The target is a bacterial methylated-DNA-[protein]-cysteine S-methyltransferase DNA binding domain-containing protein: MSLRRARDRRPPTDYAAFRNAVYAVVARIPPGRVATYGDIARLAGRPRGARLVGRLMADATAPGLPCHRVVAAGGALGGYGSGPAFKTAQLAAEGVIVRRGRLAEFRTRRWVG

The starting design is a 68-residue minibinder: MSLKKKFEELLERFMENPKNLSEYLREFEELEREVKAEAEKTGKEEYKMLLRHVQVFIRLLRERRRKQ

Here is the predicted structure of the unmutated complex.
Amino acid sequence: MSLRRARDRRPPTDYAAFRNAVYAVVARIPPGRVATYGDIARLAGRPRGARLVGRLMADATAPGLPCHRVVAAGGALGGYGSGPAFKTAQLAAEGVIVRRGRLAEFRTRRWVG
Amino acid sequence: MSLKKKFEELLERFMENPKNLSEYLREFEELEREVKAEAEKTGKEEYKMLLRHVQVFIRLLRERRRKQ
Repeated sequence: MSLRRARDRRPPTDYAAFRNAVYAVVARIPPGRVATYGDIARLAGRPRGARLVGRLMADATAPGLPCHRVVAAGGALGGYGSGPAFKTAQLAAEGVIVRRGRLAEFRTRRWVG
Repeated sequence: MSLKKKFEELLERFMENPKNLSEYLREFEELEREVKAEAEKTGKEEYKMLLRHVQVFIRLLRERRRKQ
């Protein structure tokens, strides 16, 4: 659904460029490693864009894009939104342990680009 | 039992004891065939989405097994 901004039909000037940069960064996260939404935003060129990264991950449809490797600060899977069960299972399949909604070894699993 | 519930139960079993990847892979591959058949038969979006999730998980398990 395209929520229209008031009166204007102005496309976001650099939205597509940021989106593509985010997808390219996320695609490089190795199996068994994770990055935060803020990490992705910084690497994609908008250090304050973590919230938009979250929306882009929620809307992503590309097969094979490892959205499950993007986590919240400190390795939390999310205080927002719905069930992280599938994400937990995806991480478990890569050997990443999650306990009570948070990665057990976040510091060592964090990928910095 | 619904196909979605079957998937959820397999995921729970795997998370509780993530060993014997070949055995789990066989079970997920069997589920994939069932979900694919239902998606083709009904055309319903819920089964197409379920199929996508099952296939993603199978890919992850195959990758993990390859590294062992």

The site centres on a target helix bearing Ala85, Phe86, Thr88, Ala89, Gln90, Ala92, Ala93 and Glu94, with His68 nearby. Binder helices 1 and 3 face it. Each mutant makes one edit to the working design, the best binder so far. All structures and binding effects here come from computation, and none has been measured.

## Mutant 1: F57S

Problem. Binder Phe57, on helix 3, rests against target Phe86, Ala89, Gln90 and Ala93. What does serine do there?

Solution. It brings a large predicted loss, and Phe57 stays. No reliable bound arrangement emerges, probably because a small polar side chain leaves this mostly nonpolar patch uncovered.

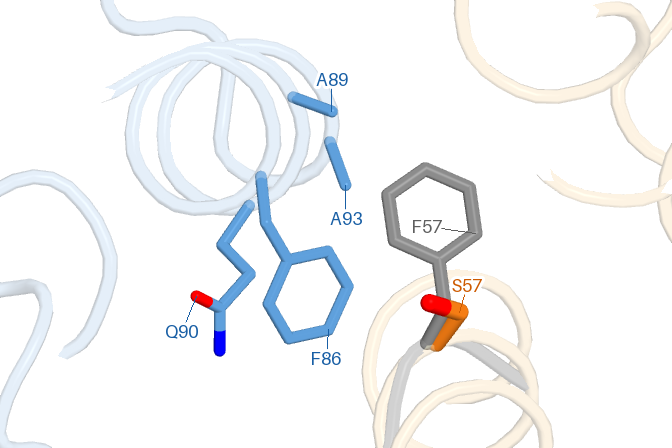
F57S is laid onto the earlier pose, with the old side chain gray, the new one orange, and target Phe86, Ala89, Gln90 and Ala93 blue. These views use one predicted model apiece and draw its polar contacts as dashes; the description keeps to bonds found in a majority of the models.

## Mutant 2: H53I

Problem. His53, on binder helix 3, touches target Phe86. How does isoleucine compare?

Solution. The predicted loss is large, so the edit is dropped. The binder cannot be placed with confidence. Isoleucine branches at its beta carbon, next to the backbone, and may be the wrong shape to meet the ring.

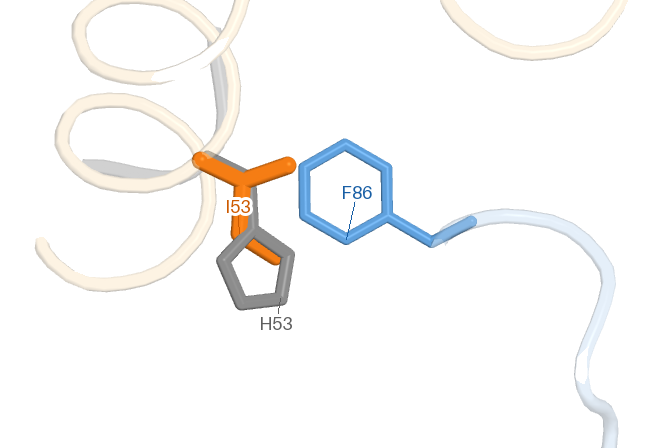
H53I is overlaid on the earlier pose beside target Phe86.

## Mutant 3: H53K

Problem. What if the same histidine, beside target Phe86, becomes lysine?

Solution. This is a predicted gain, and H53K enters the working design. Lys53 also touches target Phe86, so the contacts alone do not explain the difference. Its flexible hydrocarbon stem may lie along the ring while its charge stays in water.

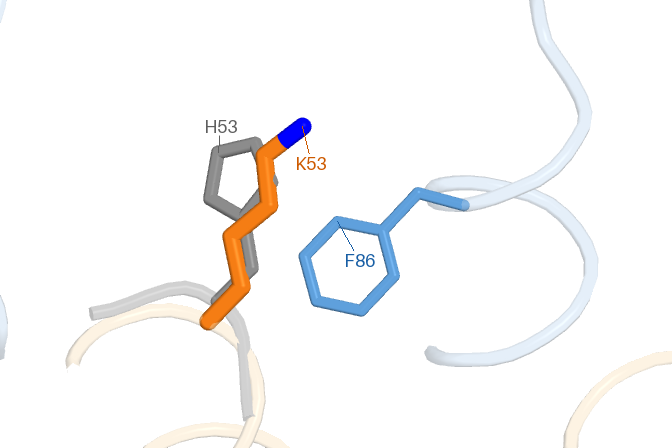
H53K is shown with target Phe86.

## Mutant 4: L61I

Problem. Leu61, on helix 3 of the working design, sits against target Ala93. What follows from swapping it for its isomer, isoleucine?

Solution. A predicted loss follows, and leucine is kept. Ile61 has no consistent target contact, suggesting that moving the branch toward the backbone draws bulk away from the alanine.

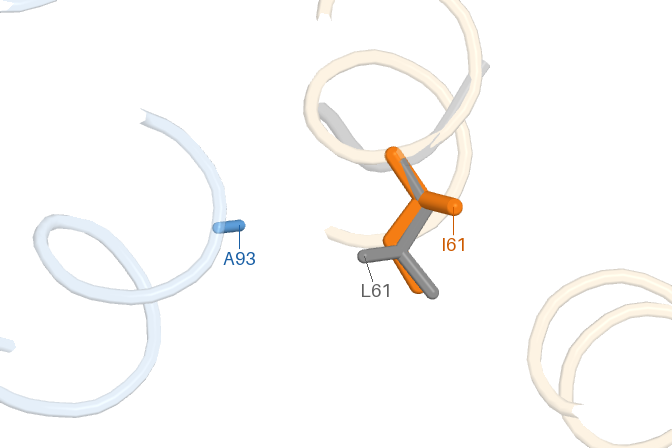
L61I appears beside target Ala93.

## Mutant 5: R64E

Problem. Binder Arg64, late in helix 3, currently lies against target Glu94. How does reversing its charge play out?

Solution. The mutant shows a predicted loss and is set aside. Glu64 touches target Ala93 instead, plausibly because Glu94 repels the new negative charge.

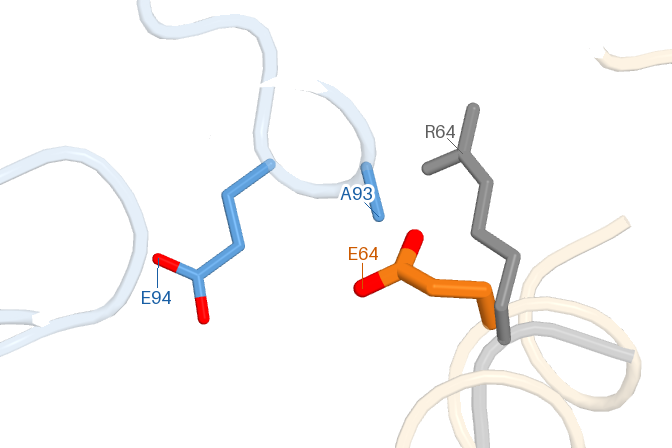
R64E is shown near target Ala93 and Glu94, with the old binder laid onto the new pose.

## Mutant 6: F57W

Problem. Binder Phe57 spans target Phe86, Ala89, Gln90 and Ala93. What happens with the larger aromatic tryptophan?

Solution. Phe57 remains, as tryptophan gives a large predicted loss. The modelled complex is uncertain, perhaps because the double ring is too bulky to fit between the helices.

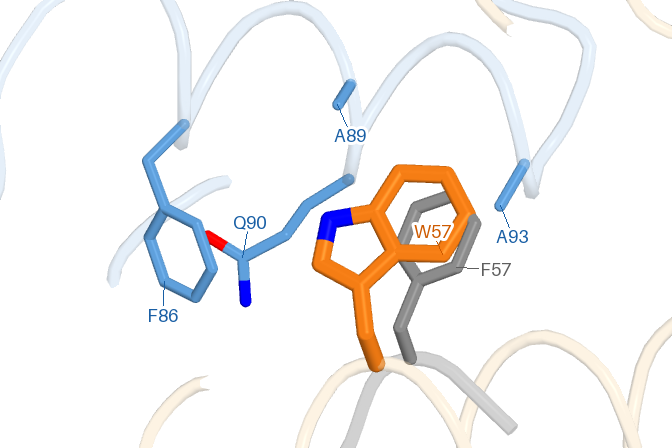
F57W is drawn with target Phe86, Ala89, Gln90 and Ala93.

## Mutant 7: F57Y

Problem. Tyrosine adds a hydroxyl to the binder's Phe57 ring, which covers that same patch. What is its effect?

Solution. The result is a large predicted loss, and the edit is discarded. No convincing binding mode is found. The hydroxyl may crowd the target or be buried without a hydrogen-bond partner.

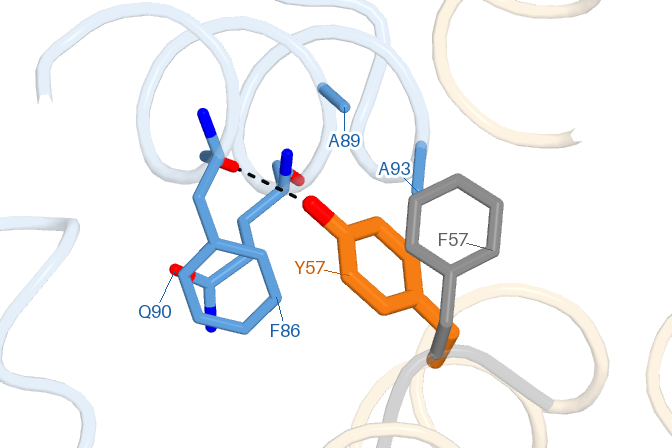
F57Y appears among target Phe86, Ala89, Gln90 and Ala93.

## Mutant 8: K53T

Problem. Binder Lys53 leans on target Phe86. How does threonine fare in its place?

Solution. It suffers a large predicted loss, so Lys53 is retained. The binder's placement becomes doubtful. Threonine and isoleucine differ in polarity but share a beta branch, which points to limited reach or a less stable helix.

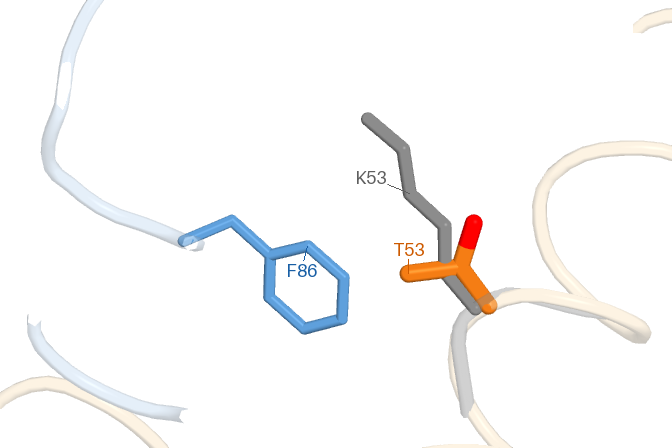
K53T is superimposed on the earlier pose next to target Phe86.

## Mutant 9: L60S

Problem. Leu60, on binder helix 3, meets target His68 and Gln90. What does serine change?

Solution. A large predicted loss keeps leucine in the working design. Ser60 only grazes target Ala93 and Glu94, and is probably too short and polar to replace leucine's packing.

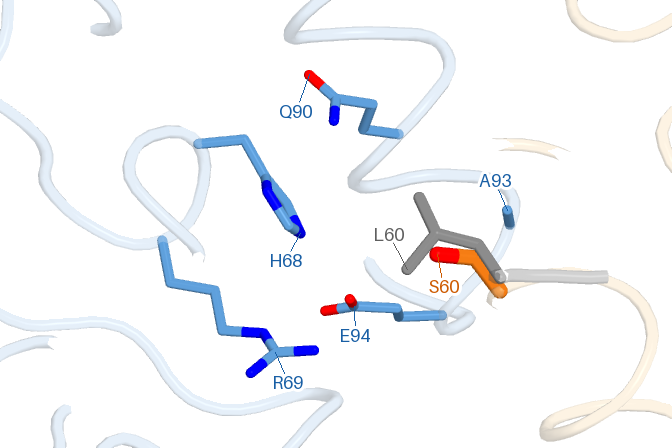
L60S is shown with target His68, Arg69, Gln90, Ala93 and Glu94.

## Mutant 10: F14D

Problem. On binder helix 1, Phe14 covers target Ala92 and Ala93. What if it becomes aspartate?

Solution. Aspartate causes a large predicted loss and is not kept. The complex has no dependable geometry, likely because alanine methyl groups cannot compensate a carboxylate for leaving water.

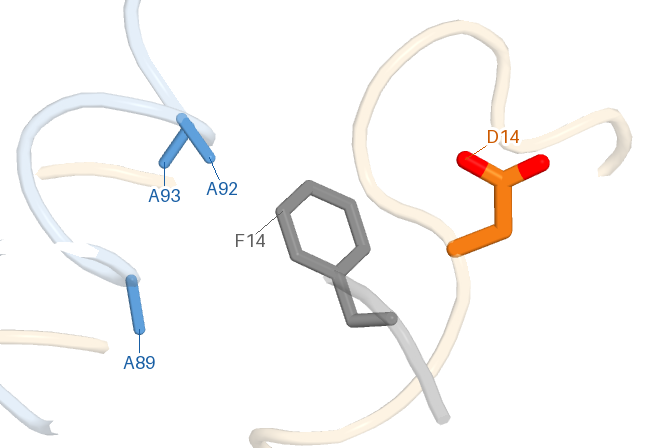
F14D is drawn beside target Ala89, Ala92 and Ala93.

## Mutant 11: M15Y

Problem. Met15, also on binder helix 1, contacts target Thr88 and Ala89. How does tyrosine compare?

Solution. Tyrosine yields a predicted gain, and M15Y joins H53K in the working design. Tyr15 keeps those contacts and also reaches target Ala85. Its broad ring probably covers more of the shallow surface these small residues form.

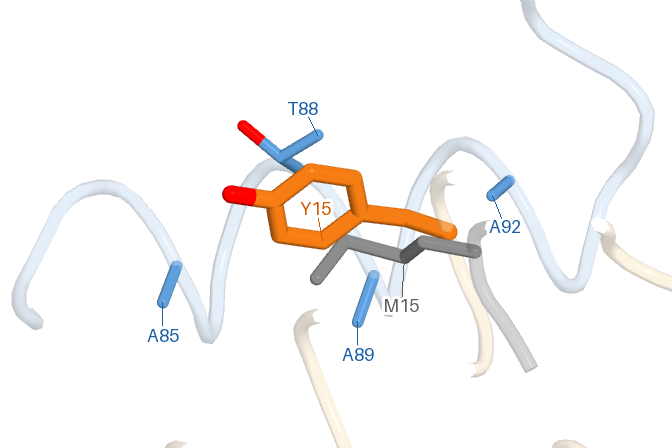
M15Y appears with target Ala85, Thr88, Ala89 and Ala92.

## Mutant 12: F57D

Problem. Binder Phe57 still touches target Phe86, Ala89, Gln90 and Ala93. What comes of putting aspartate there?

Solution. The edit is rejected with a large predicted loss. No trustworthy pose results, as might be expected from burying a charge where a hydrophobic ring sat.

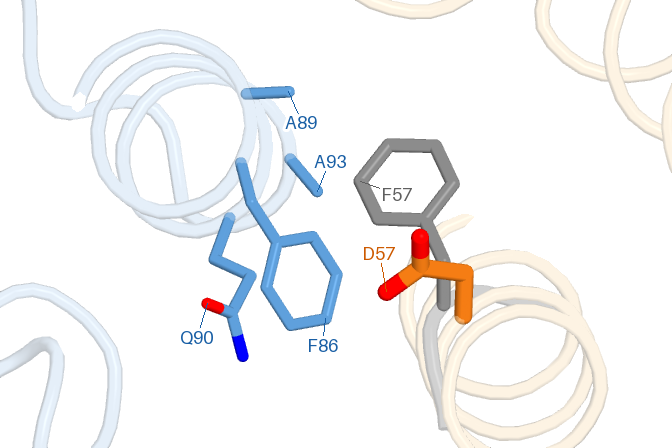
F57D is laid onto the earlier pose by target Phe86, Ala89, Gln90 and Ala93.

## Mutant 13: F57Y

Problem. Binder Phe57 now shares target Ala89 with binder Tyr15. How does tyrosine at position 57 behave in this setting?

Solution. Again there is a large predicted loss, and Phe57 stays. The bound position is unresolved, suggesting that the hydroxyl fits poorly with either residue at position 15.

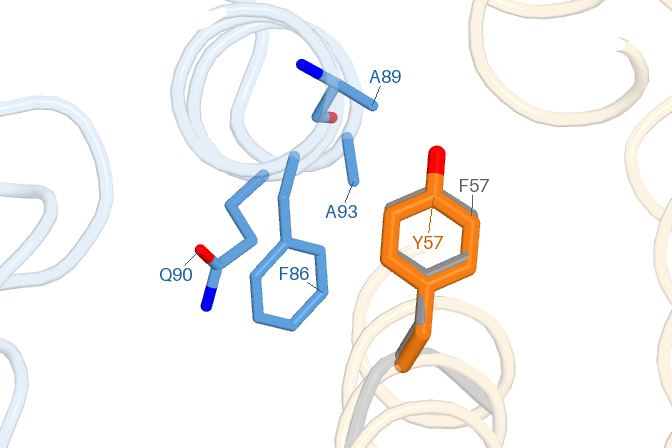
F57Y is overlaid on the earlier pose with target Phe86, Ala89, Gln90 and Ala93.

## Mutant 14: F57V

Problem. What if nonpolar valine replaces binder Phe57 against target Phe86, Ala89, Gln90 and Ala93?

Solution. The predicted loss is large, leaving the working design unchanged. Val57 touches only target Phe86, although binder Leu61 settles against target Ala93. Valine seems too short to span the patch.

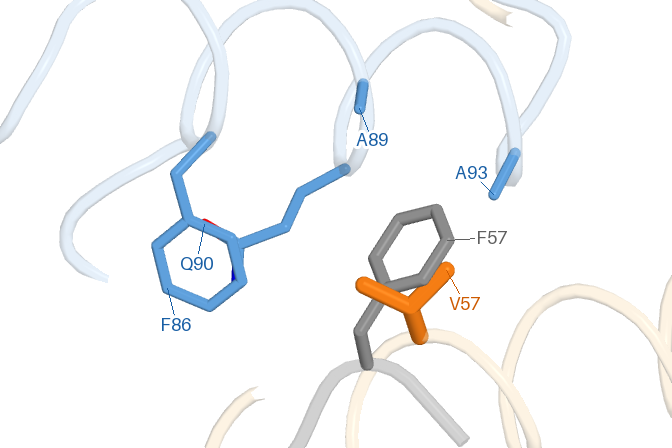
F57V is shown facing target Phe86, Ala89, Gln90 and Ala93.

## Mutant 15: F7Y

Problem. Phe7, on binder helix 1, meets the ring of target Phe86. What does tyrosine do here?

Solution. It produces a large predicted loss, so Phe7 is kept. The binder has no clear placement. The ring's tip may lie in a tight, nonpolar space unsuited to a hydroxyl.

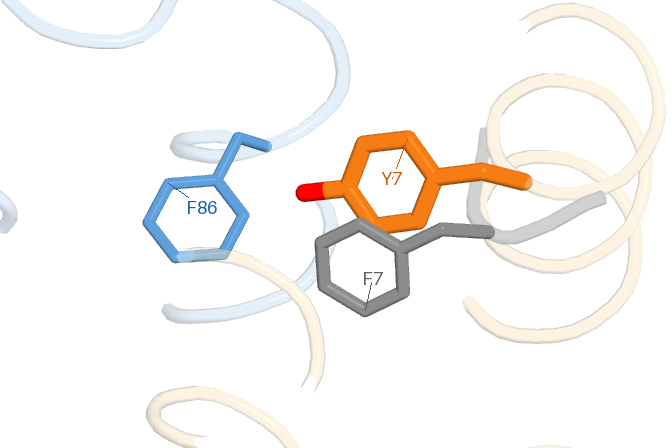
F7Y is drawn next to target Phe86.

## Mutant 16: L61S

Problem. Binder Leu61 now just brushes target Ala93. How does serine fare?

Solution. Leucine stays, because serine brings a large predicted loss. No reliable complex emerges, which so light a contact does not explain. Leucine may also brace the binder's own helices.

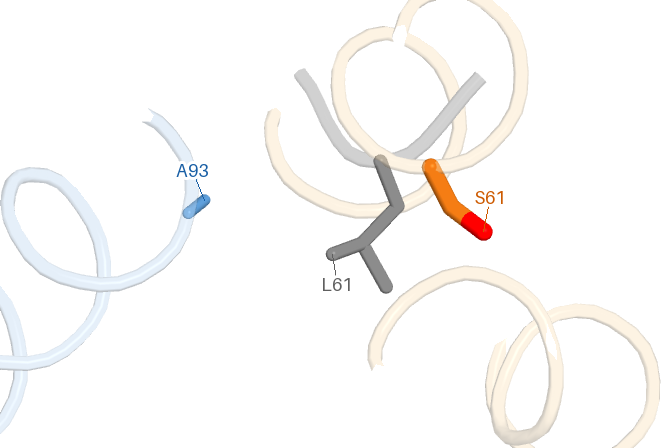
L61S appears near target Ala93.

## Mutant 17: F57M

Problem. What happens when methionine takes the place of binder Phe57 against target Phe86, Ala89, Gln90 and Ala93?

Solution. A predicted gain carries F57M into the working design. Met57 keeps target Phe86, Ala89 and Gln90 but gives up Ala93. Binder Leu11, Val56 and Leu60 pick up target Ala85, Gln90 and Ala93, respectively. A long, flexible, nonpolar chain may fill the space while letting its neighbours settle closer.

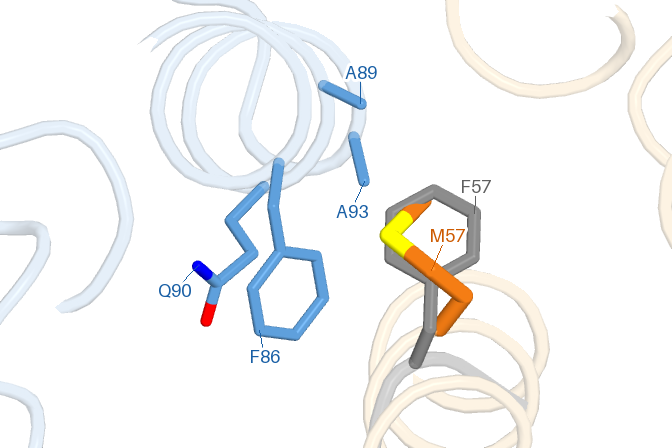
F57M is shown with target Phe86, Ala89, Gln90 and Ala93.

## What the target wants

The best design combines M15Y, H53K and F57M, for a large predicted gain over the start: MSLKKKFEELLERFYENPKNLSEYLREFEELEREVKAEAEKTGKEEYKMLLRKVQVMIRLLRERRRKQ

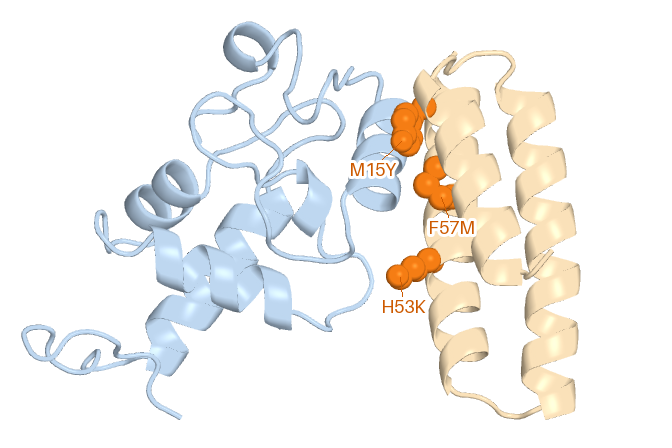
The whole final complex has the target pale blue, the binder pale orange, and side chains that differ from the start as orange spheres.

The predictions favor mostly hydrophobic packing around the target's alanine-rich helix. On binder helix 1, that means Phe7 against target Phe86, Leu11 across Ala85, Phe86 and Ala89, and Phe14 over Ala89, Ala92 and Ala93. Tyrosine at binder position 15 suits target Ala85, Thr88 and Ala89.

On helix 3, they favor long, unbranched side chains beside target Phe86: lysine at 53 and methionine at 57, where phenylalanine comes second. Binder Val56, Leu60 and Leu61 extend the nonpolar packing, and Arg64 is preferred to glutamate beside target Glu94.

In the binder, the predictions argue against beta-branched replacements at 53, 57 and 61, serine at 57, 60 and 61, acidic residues at 14, 57 and 64, tyrosine at 7 and 57, and tryptophan at 57.